Researcher: A histidine sits among small, nonpolar side chains on one helix of our target, a DinB-like domain-containing protein from a Phycisphaerales bacterium.

The target is MSPSTIPTPSEYRARPVDRLIPAYRSGVEQIDRRVLQLDAKQADTFFLPEASVGRWSCRVLLGHVADAELAYSHRMRRIAAEEHPVLASWDENAFVDAGLYARQPVAGSVALVHTLRLWTGEWLETLPPSAWERSALHPEFGSLTLHDVLATAVWHIEHHARFLALKLDRLLGPSA

The starting minibinder is MTPEEIVDKAYRNSGGDEKEFEHEGRPLLAYARVMALYYKERMGDPKNREEFEFYDKLLRLLEKKLPEVYRRRRRR

Predicted complex (target, then binder):
Amino acid sequence: MSPSTIPTPSEYRARPVDRLIPAYRSGVEQIDRRVLQLDAKQADTFFLPEASVGRWSCRVLLGHVADAELAYSHRMRRIAAEEHPVLASWDENAFVDAGLYARQPVAGSVALVHTLRLWTGEWLETLPPSAWERSALHPEFGSLTLHDVLATAVWHIEHHARFLALKLDRLLGPSA
Amino acid sequence: MTPEEIVDKAYRNSGGDEKEFEHEGRPLLAYARVMALYYKERMGDPKNREEFEFYDKLLRLLEKKLPEVYRRRRRR
């Protein structure tokens, strides 16, 4: 069992919007800068299950974070604009298996995440209180509010950033 | 790693191939630009000033190595 101290998405959904928006906007600080030190071999190293840092390479992990950020930003905007939109899920393993990230520089994936958070984060500050209770239907999770999606986006980067740091510690040695 | 070392590493990894260097370097430039912008507005904390200076220098170095190709090849 991964430590019970690992935060869950439901813990983030319990947080108020006035804490989630600042956390979303500062999410750029979560990505460990040591990613800039990786060569291609290091960036493409997969990990064994017993390492307990997640199996994906840093390149795959950050590509996944970028794709997730695209999805979360778009979902929040659809919920704000449309009446009860039906959301799509995606198969993250299919994206990896299709090789989508193989030629995508790590720095590019991080730049996309940060750009979307700057763009989306500023927009979130403009929303009226009523926007946060608007909802969509997700085929697996049921009814989701805009608040729920924002909470998930905040959890997602913090979750993967934790595993990224563990991967970097193994590749480069712990941070001083 | 210093900004100079990062740029030098990216150039060495390209083998001097301009297209490979642009492939790695343009996204790195975009990353540096966005991070410099982020920290520039948060320099009340001294730690963030150091972060800003790091990304700003990285950005400037990359801008010198990755000139605007489209402008040079615009219209005949």
């Amino acid at each position: 069992m991964s430590p019970s101290t690992i935060p869950t998405p439901s813990e983030y959904r319990a947080r108020p919007v006035d804490r989630l928006i600042p956390a979303y906007r500062s999410g750029v600080e979560q990505i460990d800068r040591r990613v800039l030190q990786l060569d291609a071999k290091q960036a493409d190293t997969f990990f064994l299950p017993e390492a307990s840092v997640g199996r994906w390479s840093c390149r795959v992990l950050l590509g996944h974070v970028a794709d997730a950020e695209l999805a979360y930003s778009h979902r929040m905007r659809r919920i704000a604009a449309e009446e009860h939109p039906v959301l799509a899920s995606w198969d993250e393993n299919a994206f990896v298996d299709a090789g989508l990230y193989a030629r995508q520089p790590v720095a590019g994936s991080v730049a996309l995440v940060h750009t979307l958070r700057l763009w989306t984060g500023e927009w979130l500050e403009t929303l009226p209180p009523s926007a946060w209770e608007r909802s969509a239907l997700h085929p697996e999770f049921g009814s989701l509010t805009l608040h729920d999606v924002l909470a998930t986006a905040v959890w997602h980067i913090e979750h993967h950033a934790r595993f990224l740091a563990l991967k970097l510690d193994r590749l480069l040695g712990p941070s001083a | 790693m210093t900004p100079e070392e990062i740029v030098d590493k990216a150039y060495r990894n390209s083998g001097g191939d301009e297209k490979e260097f642009e492939h790695e370097g343009r996204p790195l430039l975009a990353y540096a630009r966005v991070m410099a912008l982020y920290y520039k507005e948060r320099m009340g904390d001294p730690k963030n000033r150091e972060e800003f200076e790091f990304y700003d220098k990285l950005l400037r170095l990359l801008e010198k190595k990755l000139p605007e190709v489209y402008r040079r090849r615009r219209r005949r």

Modeller: That is target His114, which lies against the binder's second helix. All structures and binding changes here are computed, not measured. Each design is compared with the parent, the best one so far.

Researcher: Is binding preserved with E20D and Y55Q?

Modeller: No, predicted binding is reduced, so the parent stays. Binder Glu20 forms a salt bridge with target Arg103, which the shorter Asp loses. Binder Tyr55 rests against target Arg33, while Gln only grazes it. Either loss could be responsible.

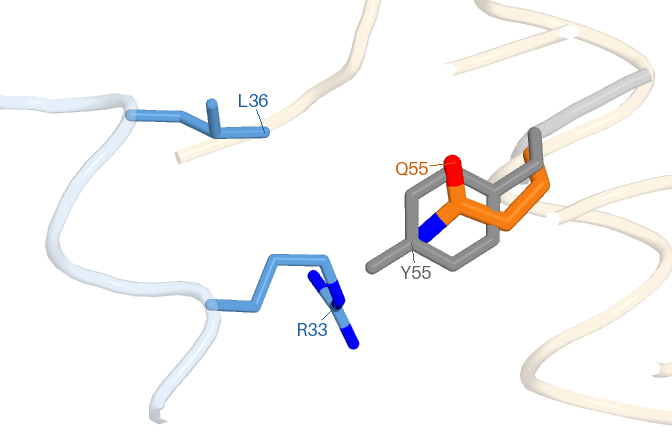
Y55Q near target Arg33 and Leu36, with the old side chain gray, the new one orange and target residues blue. These views use one predicted model apiece and draw its polar contacts as dashes; a bond that most other predictions lack is treated as absent in the text.

Researcher: If I introduce N48K, does binding go down?

Modeller: No, it is predicted to go up, and this becomes the parent. Asn48, on the binder's third helix, has no lasting target contact. The longer, positive Lys forms a salt bridge with target Glu29, which probably explains the gain.

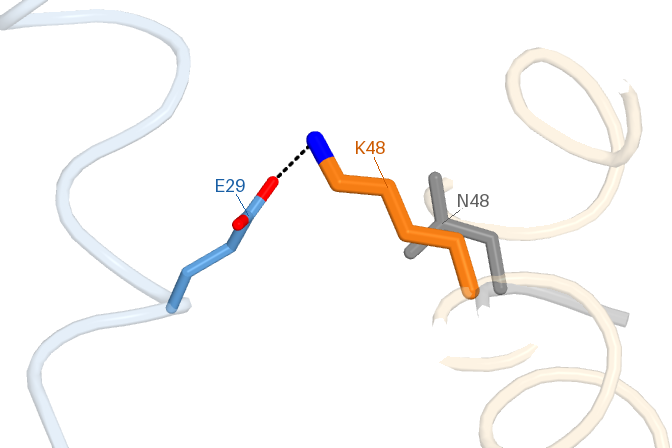
N48K beside target Glu29.

Researcher: What is the expected outcome of M35Y with Y38W?

Modeller: Likely improved, and both are carried forward. On the binder's second helix, Tyr35 keeps the methionine's contacts with target Val28 and His114, adds Val110 and hydrogen-bonds to the Val28 backbone. Binder Trp38 retains a hydrogen bond to target Glu29 and trades Val28 for Arg25 and Leu118. The larger aromatics seem to cover this patch better, though their contributions can't be separated.

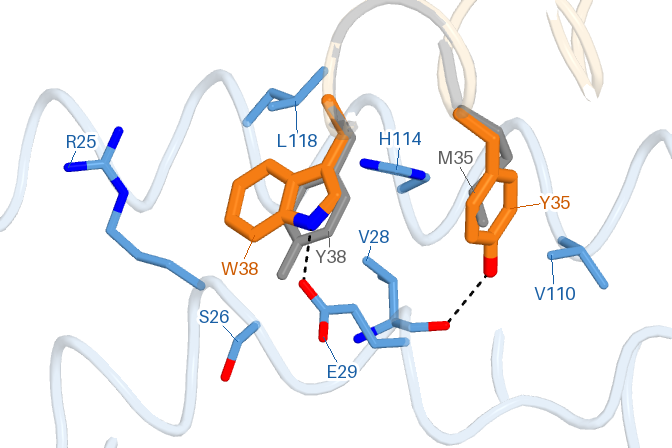
M35Y and Y38W among target Arg25, Val28, Glu29, Val110, His114 and Leu118.

Researcher: How does I6K rate?

Modeller: Very harmful, by the prediction, and it is dropped. Ile6, on the binder's first helix, sits against target Leu36. Lys still touches that leucine and even hydrogen-bonds to its backbone, but binder Leu28 loses contact with it. A charge may be costly in this nonpolar cluster.

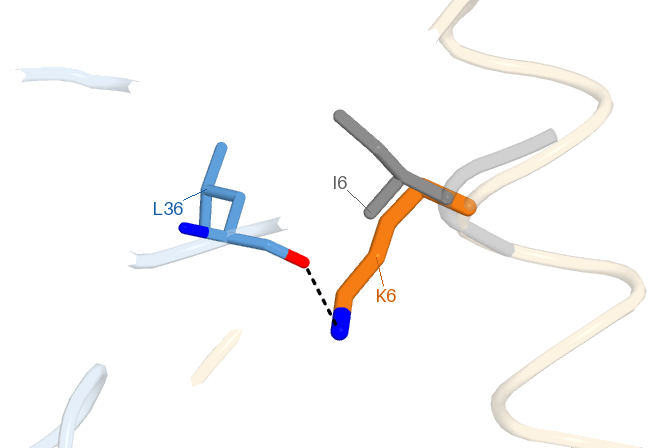
I6K beside target Leu36.

Researcher: Is the design with N13D and H23R stronger or weaker?

Modeller: Neither, it is modelled about on par, so the parent stands. Binder Asn13 only brushes target Asp39, and Asp makes no lasting contact. Binder His23 lies against target Arg103 and Pro105 and hydrogen-bonds to the Arg103 backbone, whereas Arg skims both. Those contacts appear dispensable.

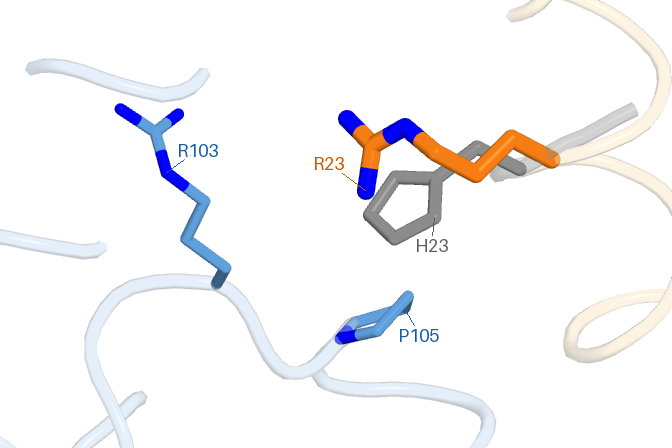
H23R near target Arg103 and Pro105.

Researcher: Does binding survive H23R with P27A?

Modeller: Yes, predicted binding is essentially preserved, and the parent is unchanged. Here binder Arg23 keeps the backbone hydrogen bond, although its charge sits near that of target Arg103. Binder Ala27 touches target Pro105, as the proline does, and adds Ala107. This loop seems accommodating.

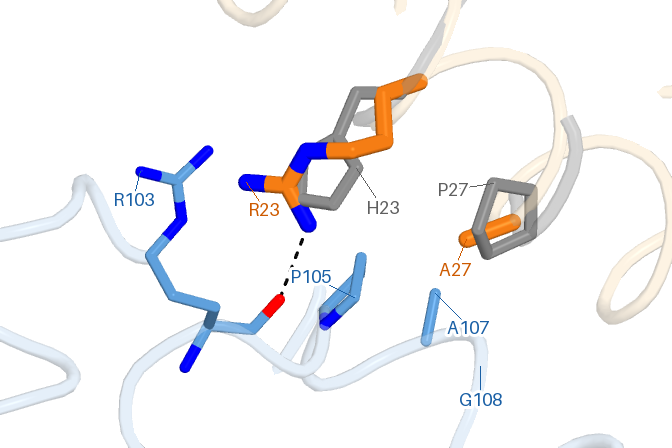
H23R and P27A near target Arg103, Pro105 and Ala107.

Researcher: Does binding go down with F54Y and Y55Q?

Modeller: Yes, it drops sharply in the prediction, and both are discarded. In the parent, binder Phe54 lies against target Arg33 and Tyr55 now just grazes it. The variant can't be placed reliably, so its contacts are unknown. The added hydroxyl may fit poorly, but Y55Q also appears in an earlier unfavorable pair.

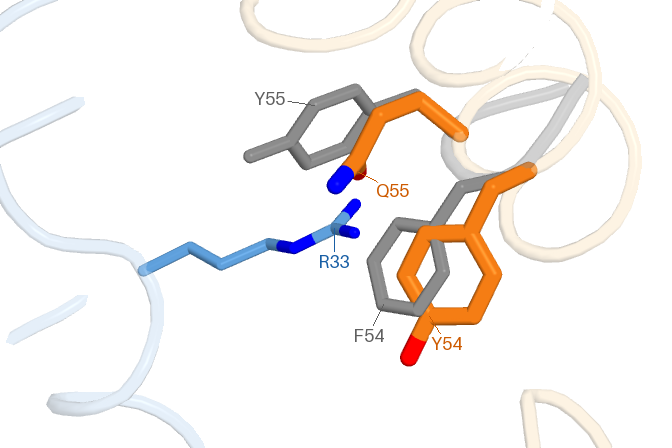
F54Y and Y55Q near target Arg33, laid onto the parent's pose.

Researcher: What should I expect from K9L?

Modeller: Likely comparable binding, so Lys stays. Binder Lys9 touches target Gln37 and Asp39 and hydrogen-bonds to the Gln37 backbone. Leu keeps only the side-on contact with Gln37, suggesting the charge and hydrogen bond add little.

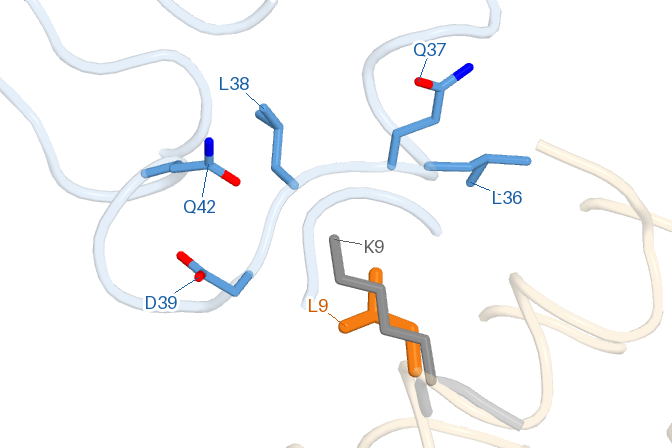
K9L near target Gln37 and Asp39.

Researcher: How would you rate K48E?

Modeller: Harmful, most likely, so the parent keeps Lys48. Its salt bridge with target Glu29 gives way to two negative charges close together. With Lys predicted to beat both Asn and Glu, charge pairing is the natural explanation.

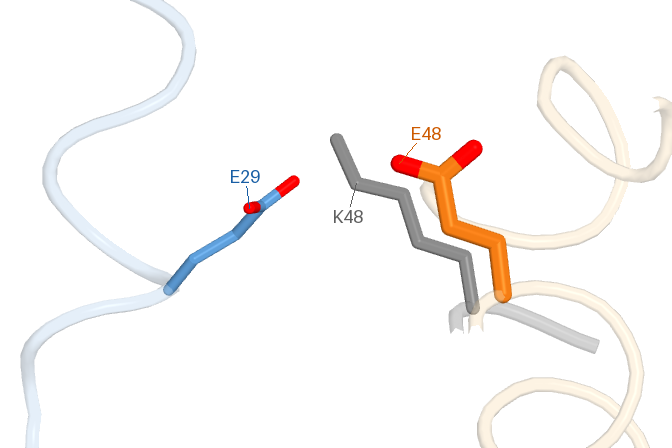
K48E beside target Glu29.

Researcher: Is K9I a stronger or weaker binder?

Modeller: Neither, it is predicted to match the parent, which we keep. Like Leu, Ile touches target Gln37 without the lysine's hydrogen bond or Asp39 contact. Branching near the backbone seems acceptable too.

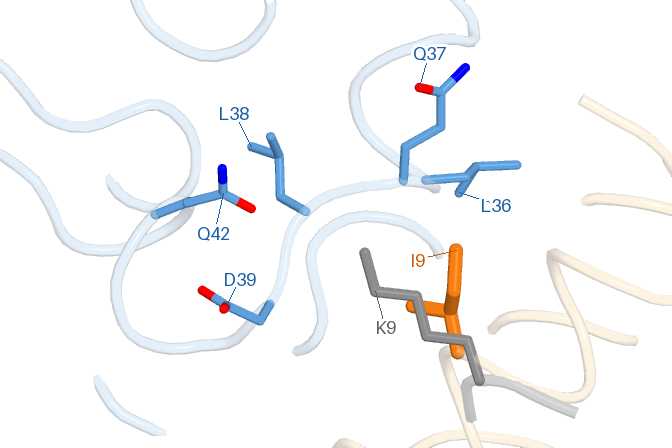
K9I near target Gln37 and Asp39.

Researcher: Is binding preserved with N13D and F54A?

Modeller: No, it is expected to fall greatly, and neither is kept. No trustworthy arrangement of the complex emerges. Ala removes the ring that binder Phe54 lays against target Arg33. Since N13D is tolerated alongside H23R, F54A is the likelier cause.

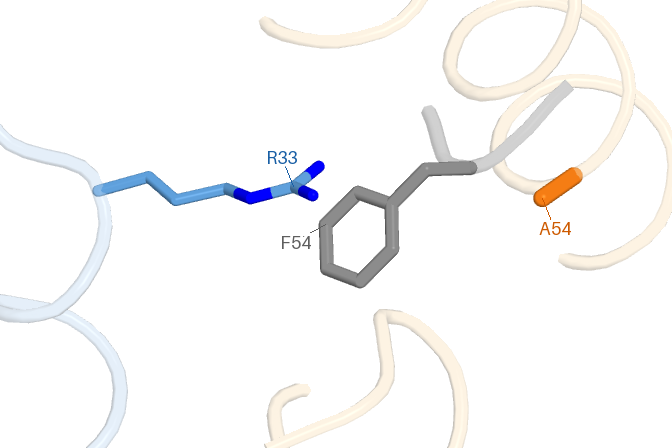
F54A near target Arg33, laid onto the parent's pose.

Researcher: If I introduce E24S and Y55F, does binding go down?

Modeller: No, it holds steady in the prediction, and the parent remains. Binder Glu24 touches target Pro105, a contact the small Ser gives up. Binder Phe55 lies more fully against target Arg33 than Tyr does. The effects may cancel, or both may be small.

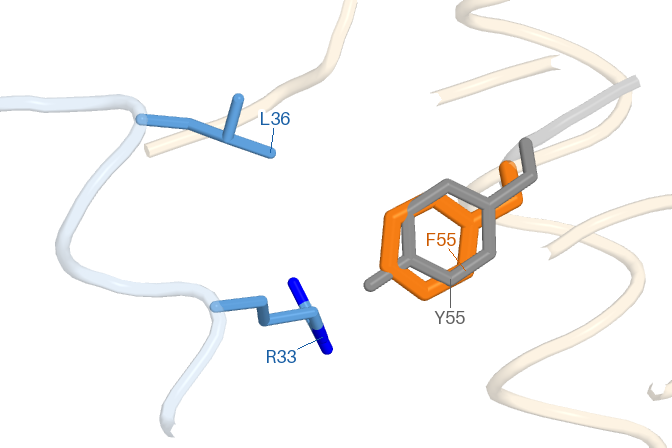
Y55F near target Arg33 and Leu36.

Researcher: What is the outlook for K9Q with Y31R?

Modeller: Binding is likely impaired, so both are dropped. Binder Gln9 keeps the hydrogen bond to target Gln37 but loses Asp39. Binder Arg31 meets the same target residues as Tyr: Leu36, Ala107 and Val110. Position 9 tolerates other substitutions, so I suspect the charge on this nonpolar surface.

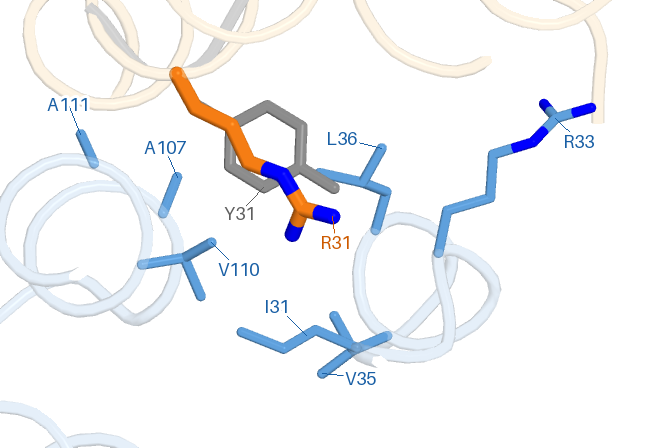
Y31R near target Leu36, Ala107 and Val110.

Researcher: How does I6V rate?

Modeller: Neutral, most likely, and Ile stays. Val is one carbon smaller but still meets target Leu36. Binder Leu28 loses that leucine here too, so this loss alone can't explain the I6K result. Keeping position 6 nonpolar seems to matter more.

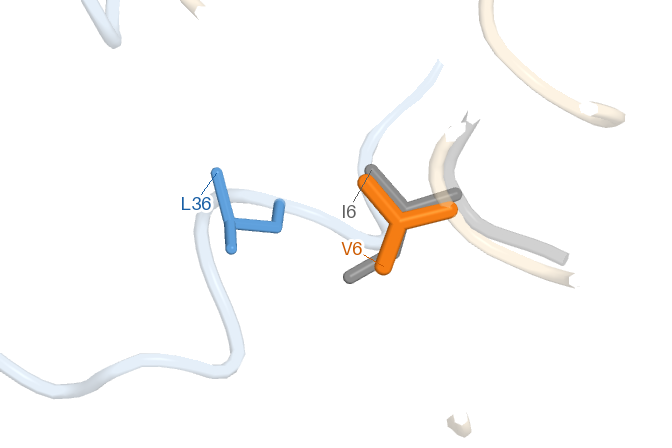
I6V beside target Leu36.

Researcher: Stronger or weaker with Y39W and F54V?

Modeller: Much weaker, as modelled, so the parent stands. Binder position 39 touches target Glu29 as either Tyr or Trp, while binder Val54 hardly reaches target Arg33. Losing the phenyl ring again looks costly, though the bulkier Trp could contribute.

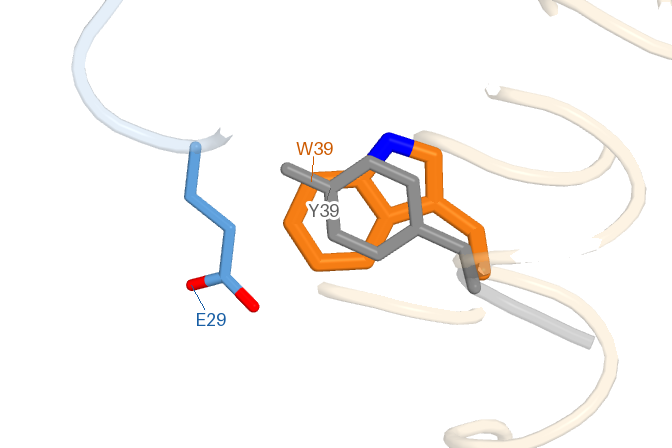
Y39W beside target Glu29.

Researcher: Is binding preserved with L28P and Y39F?

Modeller: No, predicted binding is greatly reduced, and both are discarded. In the parent, binder Leu28 meets target Leu36 and Ala107, and binder Tyr39 meets target Glu29. The variant's placement is too uncertain to read contacts. Proline may distort the second helix, but the lost hydroxyl can't be excluded.

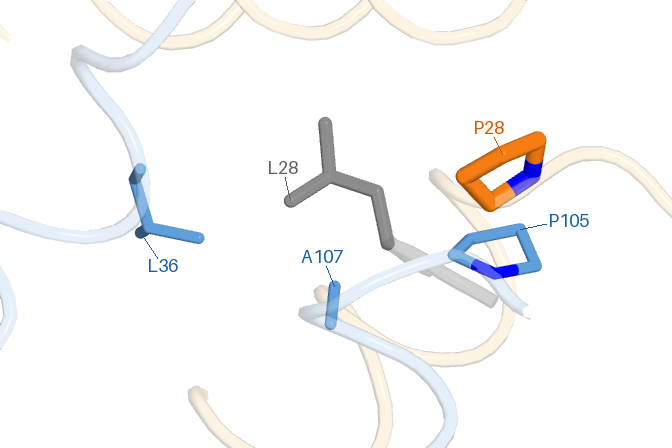
L28P near target Leu36, Pro105 and Ala107, laid onto the parent's pose.

Researcher: Does binding go down with L28K and R42E?

Modeller: Yes, the prediction drops steeply, so neither is kept. The binder shifts position, and neither new residue holds a target contact. Lys puts a charge where binder Leu28 meets target Leu36 and Ala107. Glu reverses the charge of Arg42, a binder loop residue that brushes target Glu29. Either could unsettle the fit.

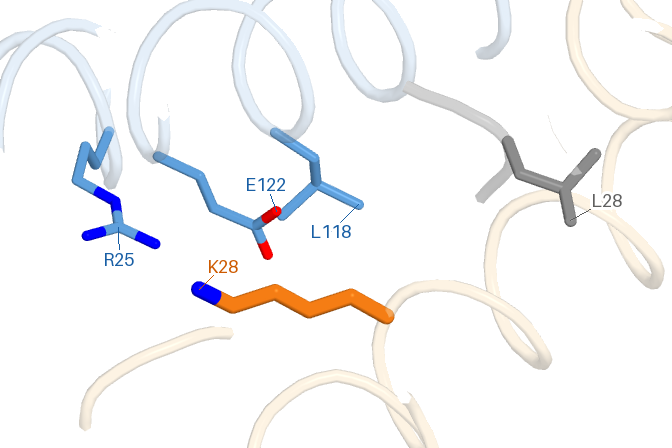
L28K with target Arg25, Leu118 and Glu122, the old binder laid onto the new pose.

Researcher: Which design is best overall?

Modeller: The one carrying M35Y, Y38W and N48K. It is predicted to bind far better than the start, with a confidently modelled interface.

Its sequence is MTPEEIVDKAYRNSGGDEKEFEHEGRPLLAYARVYALWYKERMGDPKKREEFEFYDKLLRLLEKKLPEVYRRRRRR

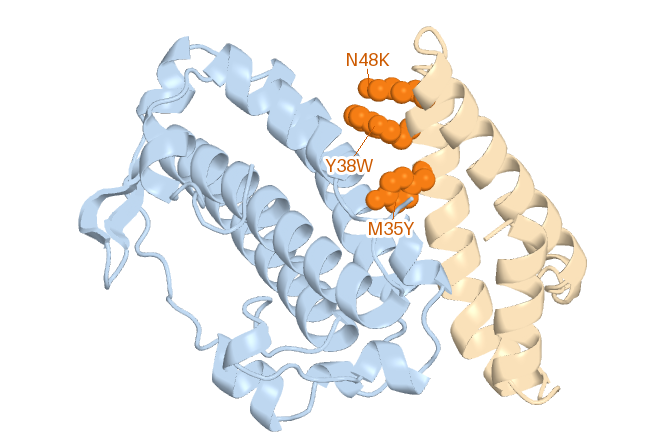
The final complex, with the target pale blue, the binder pale orange and side chains that differ from the start as orange spheres.

Researcher: What does this target want from a binder?

Modeller: The predictions favor large aromatics at binder positions 35 and 38, tested only together, around target His114. They favor Lys48 opposite target Glu29, and disfavor an acid there. Near target Leu36, they favor Ile or Val at binder position 6. Paired substitutions also suggest keeping binder Leu28 and Tyr31 on that nonpolar patch, and Phe54 against target Arg33. Binder positions 9, 13, 23, 24 and 27 look more forgiving. The likely things to avoid are charges on the nonpolar patch, proline at position 28 and replacing Phe54.